# Reshaping a nanobody against a DUF905 family protein

Our target was a DUF905 family protein from Enterobacteriaceae: MLPSDTFTRQDAERVVSAYDRVAIEDDLHTHFRLAIRDAEGQLIWRVWNFEPGAGQGLNHYLQRYGVKK

The binder began as this nanobody: EVQLAESGGGLVEPGGSLRLSCAASGRISGVRFFGWGRQAPGKQRELVATILVDGIIGYVDSVKGRFTISRDNAKNTVYLQMNSLKPEDTAVYYCNAYSKFPGRQGSDSWGQGTQVTVSS

Backbone model:
Amino acid sequence: MLPSDTFTRQDAERVVSAYDRVAIEDDLHTHFRLAIRDAEGQLIWRVWNFEPGAGQGLNHYLQRYGVKK
Amino acid sequence: EVQLAESGGGLVEPGGSLRLSCAASGRISGVRFFGWGRQAPGKQRELVATILVDGIIGYVDSVKGRFTISRDNAKNTVYLQMNSLKPEDTAVYYCNAYSKFPGRQGSDSWGQGTQVTVSS
């Protein structure tokens, strides 16, 4: 799971390795967004890592829709 | 809503330079960053450069050192200076704004695009 506020690349990589269909998208090095998509590729949720509450918001959707590897 | 209008595209030889401009209007107060994306034939659109309103700038590796994003706050205009252009830079370039308001999902706005063609 992610820290509740902003999160680092290492935090995101840990989640990507643990869940199916979670990926880092739009990686500009200084910032990036983490996205959860369904089996058809439709967006469930995504957030830029710099947003206040980013981790809490993404963790909510991981708990409800996430598929562990 | 943020409205974005690009200009400055054209045909240029390899090694050449172009400067793209983007005029922004509308609900700018919610914008967290401006950026430039591009879409080459047969490929998905990709962000290549961003400038956050706090001044943090990001680039993808393929353009870092050759492209410079900048912003003129007085004119609400965003620029992309493209130097040392290569044929692989050929694409439609789109201005981007990312907006986030309290209690809402963040959203992207895109302009109509301006063509950049790099060929000998």
């Amino acid at each position: 799971m992610l820290p509740s506020d902003t999160f680092t690349r290492q935090d995101a990589e840990r989640v990507v390795s643990a869940y199916d269909r979670v990926a880092i998208e739009d990686d500009l090095h200084t910032h990036f967004r983490l996205a959860i998509r369904d089996a058809e590729g439709q967006l469930i949720w995504r957030v830029w890592n710099f947003e206040p509450g980013a981790g809490q918001g993404l963790n909510h959707y991981l708990q409800r829709y996430g598929v562990k590897k | 809503e943020v409205q974005l209008a690009e200009s400055g595209g054209g045909l240029v030889e390899p090694g050449g330079s172009l400067r793209l401009s983007c005029a922004a209007s509308g609900r700018i107060s919610g914008v967290r960053f401006f950026g430039w994306g591009r879409q080459a034939p047969g490929k998905q659109r990709e962000l290549v450069a961003t400038i956050l309103v706090d001044g943090i700038i990001g680039y993808v590796d393929s353009v870092k050192g050759r492209f410079t994003i900048s912003r003129d706050n007085a004119k609400n205009t965003v620029y992309l200076q493209m130097n040392s252009l290569k044929p692989e830079d050929t694409a439609v370039y789109y201005c981007n704004a990312y907006s986030k308001f309290p209690g809402r999902q963040g959203s992207d706005s895109w302009g109509q695009g301006t063509q950049v063609t790099v060929s000998s």

Let's look at the site, numbering each chain sequentially rather than by an antibody scheme. The target's strands presented two arginines, R33 and R46, and two tryptophans, W45 and W48. Its loops supplied the stretch from D26 to H31, along with F50 and E51. The nanobody's CDR2 met that first stretch, CDR1 lay against F50 and its neighbours, and CDR3 reached the strands and E51.

Every structure and outcome here was computed, with each change judged from a predicted interface rather than a measurement. Each round made two replacements in the best binder so far, the parent.

## 1. I57Q and D108N

The first pair, I57Q and D108N, ranked worse. Binder I57 had only grazed target T30, but D108 had formed salt bridges with target R33 and R46. Losing that charge was the likelier cause, although the variant could not be placed reliably on the target.

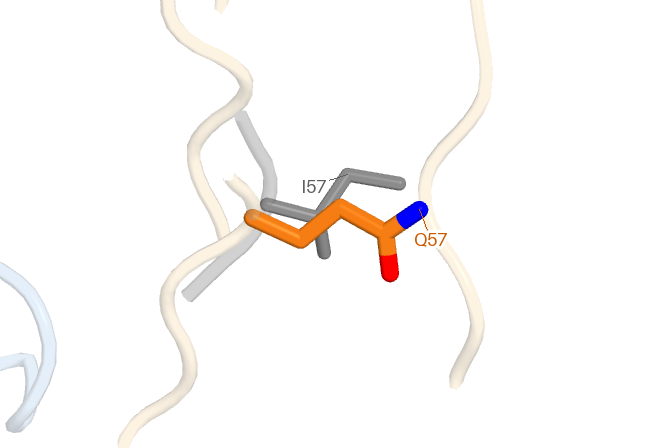
I57Q, with the old side chain gray and the new orange; target residues, blue in other close-ups, were too distant to draw. Dashes in these pictures mark polar contacts in a single prediction; the text goes by what most predictions agree on, which may be fewer bonds.

## 2. R32K and Y59M

R32K with Y59M was predicted to be neutral, so the parent stayed. Lysine kept the positive charge but lost arginine's packing against target F50 and its salt bridge to E51. Binder M59 gained a backbone-to-backbone hydrogen bond with target L28, which may have compensated.

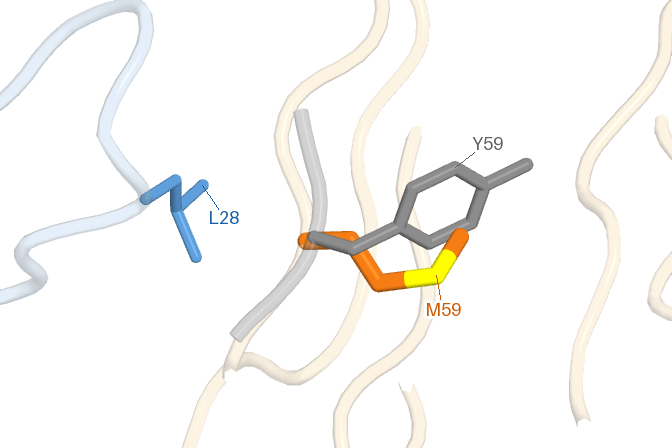
Y59M beside target L28.

## 3. F33N and Y98I

F33N and Y98I brought a large predicted loss. Binder F33 had rested on target W48 and F50, while Y98 had packed against target W48 and E51, hydrogen-bonding to the latter. Removing both rings probably cost too much packing, and no dependable arrangement emerged.

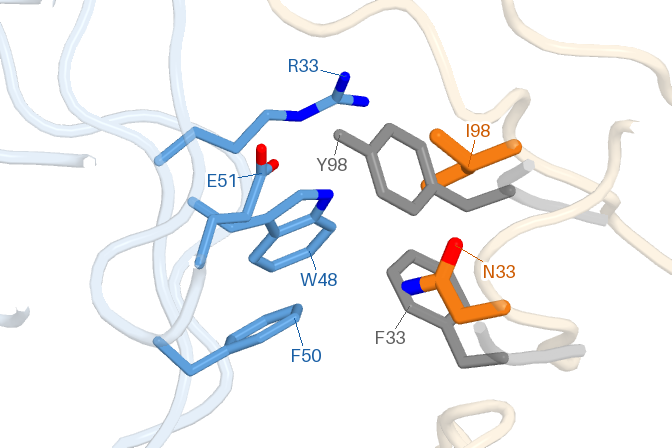
Y98I and F33N with target R33, W48, F50 and E51.

## 4. F33A and K100S

F33A with K100S ranked better and became the parent. Alanine gave up the ring's contacts with target W48 and F50, while binder L52 now reached F50. Serine hydrogen-bonded to target E51, where lysine had merely packed. So the F33 ring was dispensable here, suggesting that the previous loss came from Y98I or from asparagine itself.

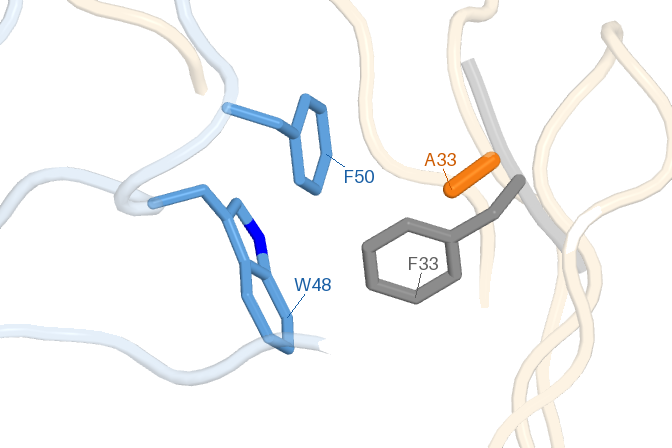
F33A with target W48 and F50.

## 5. L52Y and Y59R

L52Y and Y59R made a poorer predicted binder. Leucine had touched both target H31 and F50; tyrosine kept only F50, perhaps because its rigid ring fitted less well. Binder position 59 just brushed target L28 and H29, before and after.

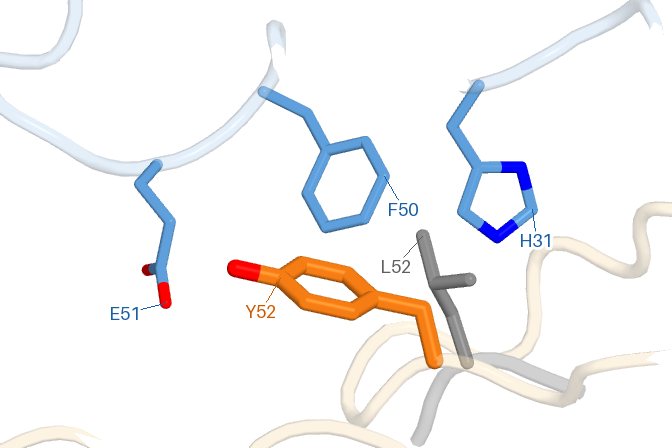
L52Y with target H31, F50 and E51.

## 6. T50A and S100I

With T50A and S100I, the ranking hardly moved, and neither was kept. Alanine lost threonine's hydrogen bond to target H31 and most of its contact with L28. Isoleucine exchanged serine's hydrogen bond to target E51 for packing. A new backbone hydrogen bond between binder Y59 and target L28 may have offset the losses.

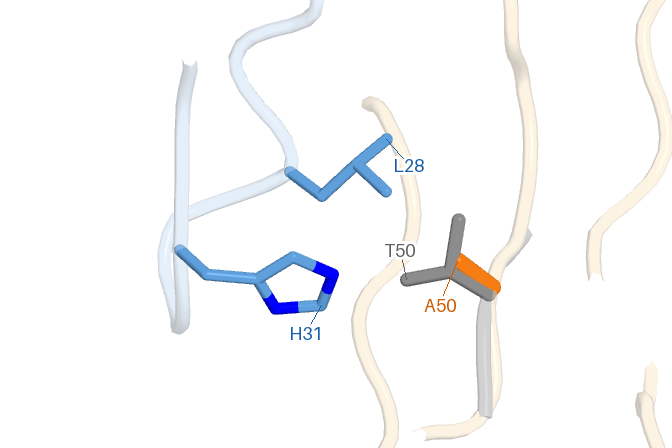
T50A with target L28 and H31.

## 7. Y98F and Q105M

Y98F and Q105M were predicted to stabilize the complex, and both were carried forward. Phenylalanine still lay against target W48 and E51, although the hydrogen bonds to E51 from binder positions 98 and 100 disappeared. Glutamine had touched target W45 and bonded to the R46 backbone; methionine spread across L43, W45 and R46. Binder R32 also reached target P52. Broader nonpolar contact plausibly outweighed the lost bonds, but we cannot credit either replacement alone.

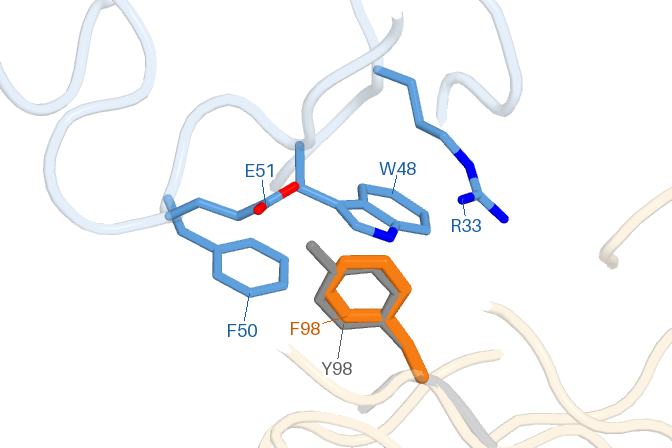
Y98F with target R33, W48, F50 and E51.

## 8. I56S and Y59W

Next came I56S and Y59W, a predicted loss. Serine hydrogen-bonded to target H31, which isoleucine had only skimmed, and binder V60 gained contact with target L28. Tryptophan stayed as peripheral as tyrosine. These contacts did not explain the decline.

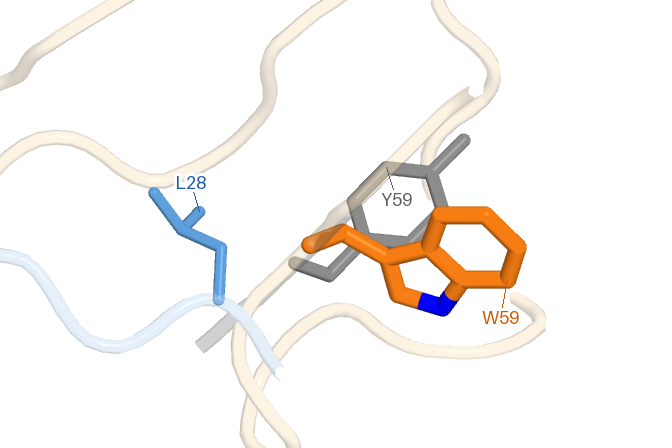
Y59W beside target L28.

## 9. Y59N and G106D

Y59N with G106D ranked far worse. Binder position 59 remained marginal. The aspartate packed against target V47 and W48 and bonded to the W48 backbone, but it brought negative charge close to target E51. Binder F98 also lost target E51 and met R33. Repulsion, or the loss of glycine's flexibility, may have outweighed the added contacts.

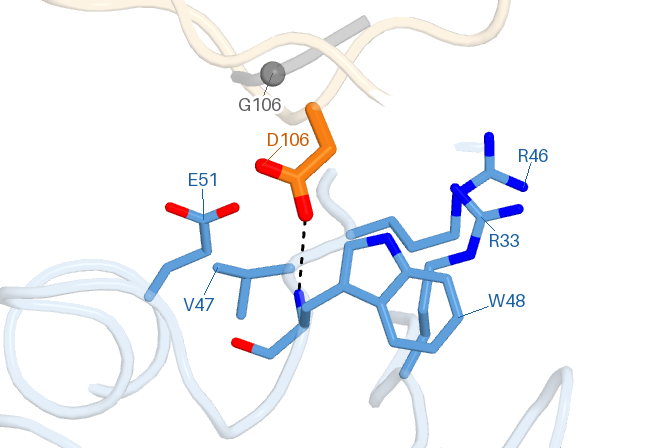
G106D with target R33, R46, V47, W48 and E51.

## 10. I57N and M105F

I57N and M105F were predicted to be strongly deleterious. Binder position 57 kept its backbone hydrogen bond to target T30. Phenylalanine, however, touched only target W45, losing L43 and R46. A stiff ring apparently could not follow the surface as methionine had.

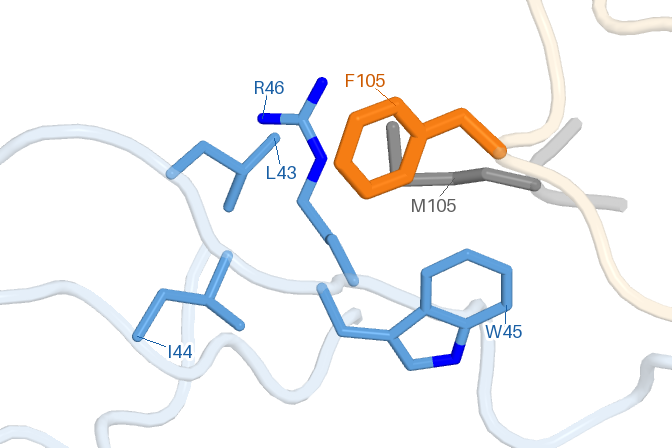
M105F with target L43, I44, W45 and R46.

## 11. S99E and M105Q

S99E with M105Q ranked about level with the parent, which stayed. Binder position 99 made no lasting target contact either way. Glutamine gave up methionine's wider packing but kept target W45 and regained the hydrogen bond to the R46 backbone, possibly a fair exchange here.

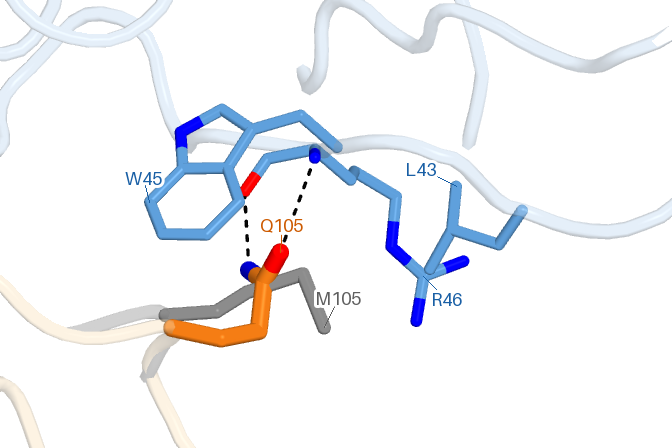
M105Q with target L43, W45 and R46.

## 12. G58A and F98Y

G58A and F98Y were predicted to destabilize the complex. Tyrosine recovered its hydrogen bond to target E51, and binder R32 left target P52 for a salt bridge with E51. Alanine pressed against target H31, while binder I57 lost its backbone bond to target T30. Either a disturbed CDR2 or the cost of burying a hydroxyl could have been responsible.

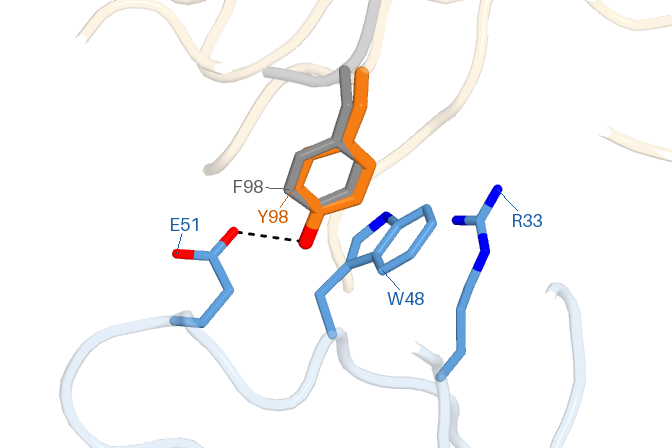
F98Y with target R33, W48 and E51.

## 13. R32V and F98M

R32V and F98M gave a much poorer predicted binder. Valine touched target F50, whereas arginine had touched P52. Methionine held target W48 but lost E51, which binder S100 now engaged. As in round 3, a large loss accompanied removal of the ring at binder position 98, suggesting that its flat surface mattered.

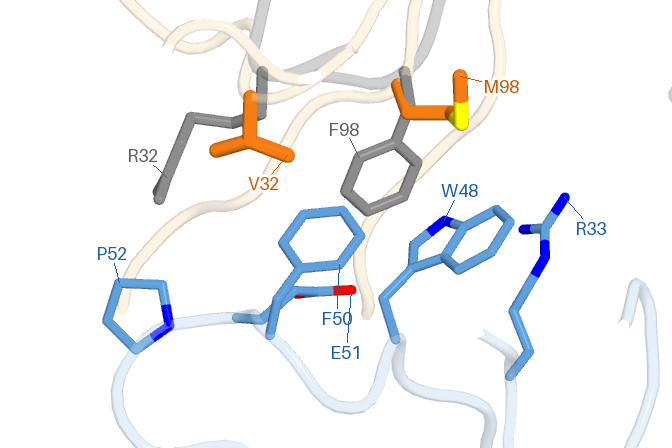
F98M and R32V with target R33, W48, F50, E51 and P52.

## 14. I57P and G58S

I57P with G58S ranked worse. Serine packed against target L28 and H31 and hydrogen-bonded to H31, where glycine had made little contact. But proline, which lacks an amide hydrogen and constrains the chain, lost the backbone bond to target T30. That echoed round 12, hinting that this backbone geometry mattered.

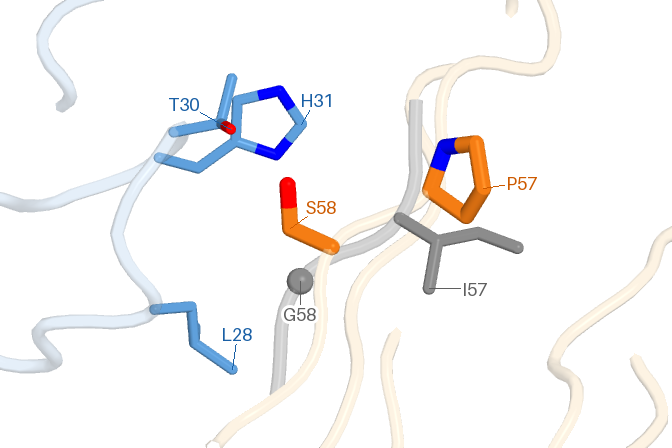
G58S and I57P with target L28, T30 and H31.

## 15. T50N and Y59R

T50N and Y59R produced a predicted gain and a new parent. Asparagine, like threonine, lay against target L28 and hydrogen-bonded to H31. Binder position 59 went from glancing contact to a backbone-to-backbone bond with target L28. Arginine had not made that bond in round 5, so its effect probably depended on its neighbours.

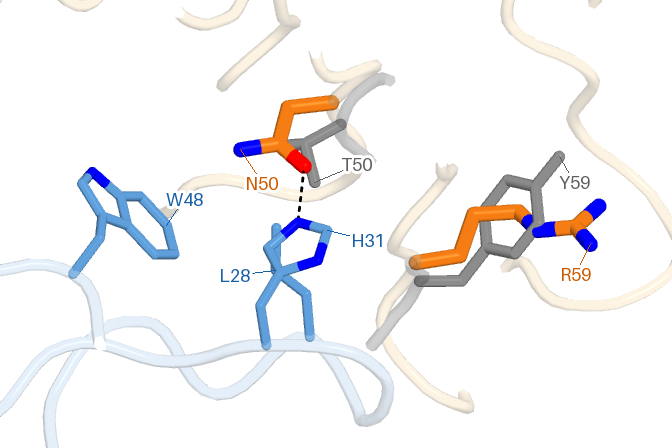
T50N and Y59R with target L28, H31 and W48.

## 16. N50T and M105Q

N50T and M105Q together ranked far worse. Threonine preserved the contacts with target L28 and H31. Glutamine touched only target W45, with neither methionine's reach nor the backbone bond seen in round 11. That may explain the different outcome, though N50T could have contributed.

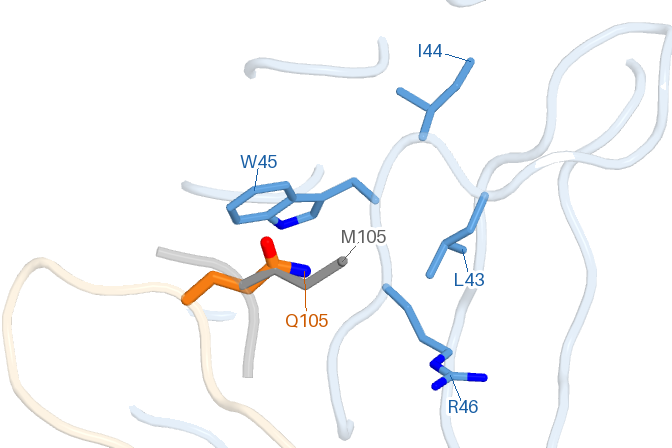
M105Q with target L43, I44, W45 and R46.

## 17. N50T and R59F

N50T with R59F was predicted to be deleterious. Threonine again retained target L28 and H31, but phenylalanine lost the backbone bond to target L28. This supported the binder's N50 and R59 pairing without separating their contributions.

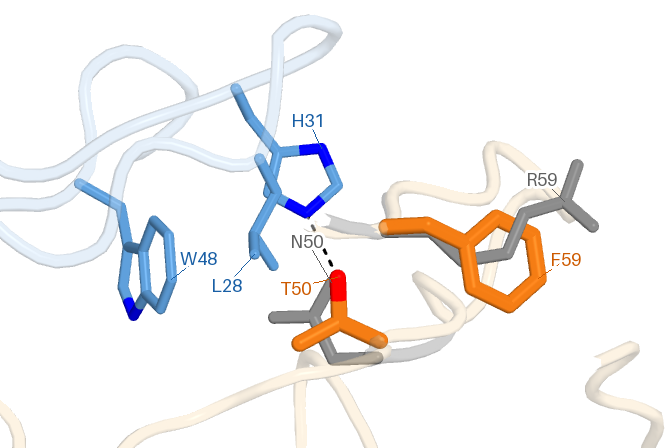
N50T and R59F with target L28, H31 and W48.

## What this target wanted

The best design came from round 15: EVQLAESGGGLVEPGGSLRLSCAASGRISGVRAFGWGRQAPGKQRELVANILVDGIIGRVDSVKGRFTISRDNAKNTVYLQMNSLKPEDTAVYYCNAFSSFPGRMGSDSWGQGTQVTVSS

It carried F33A, T50N, Y59R, Y98F, K100S and Q105M, ranked far better than the start, and had a confidently predicted interface.

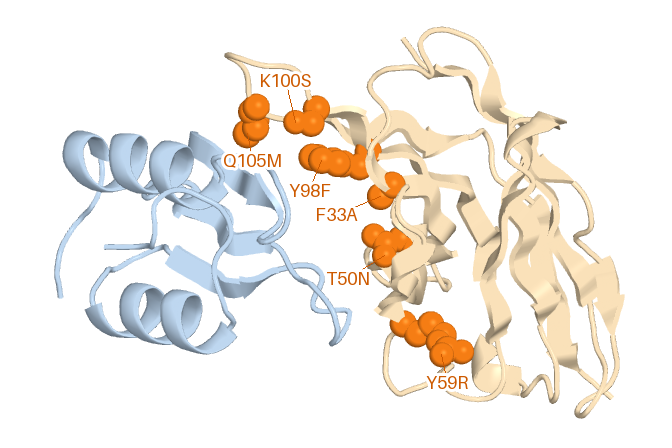
The final complex, with the target pale blue, the binder pale orange and side chains that differ from the start as orange spheres.

So what did the predictions favor, remembering that replacements always came in pairs? In CDR3, they favored an aromatic ring at 98 against target W48 and E51, flexible methionine at 105 across target L43, W45 and R46, and a negative charge at 108 facing target R33 and R46.

In CDR2, they favored polar N50 bonding to target H31, aliphatic L52 between target H31 and F50, and backbone hydrogen bonds from I57 and R59 to target T30 and L28, with glycine between them at 58. Framework L47 against target D26 and W48, and D61 against target H29, completed the interface but were never varied.

The predictions argued against removing the ring at binder position 98, placing rings at 52 or 105, putting proline at 57, or bringing an acid at 106 near target E51. Extra contacts alone were no guarantee: several variants gained them and still ranked worse.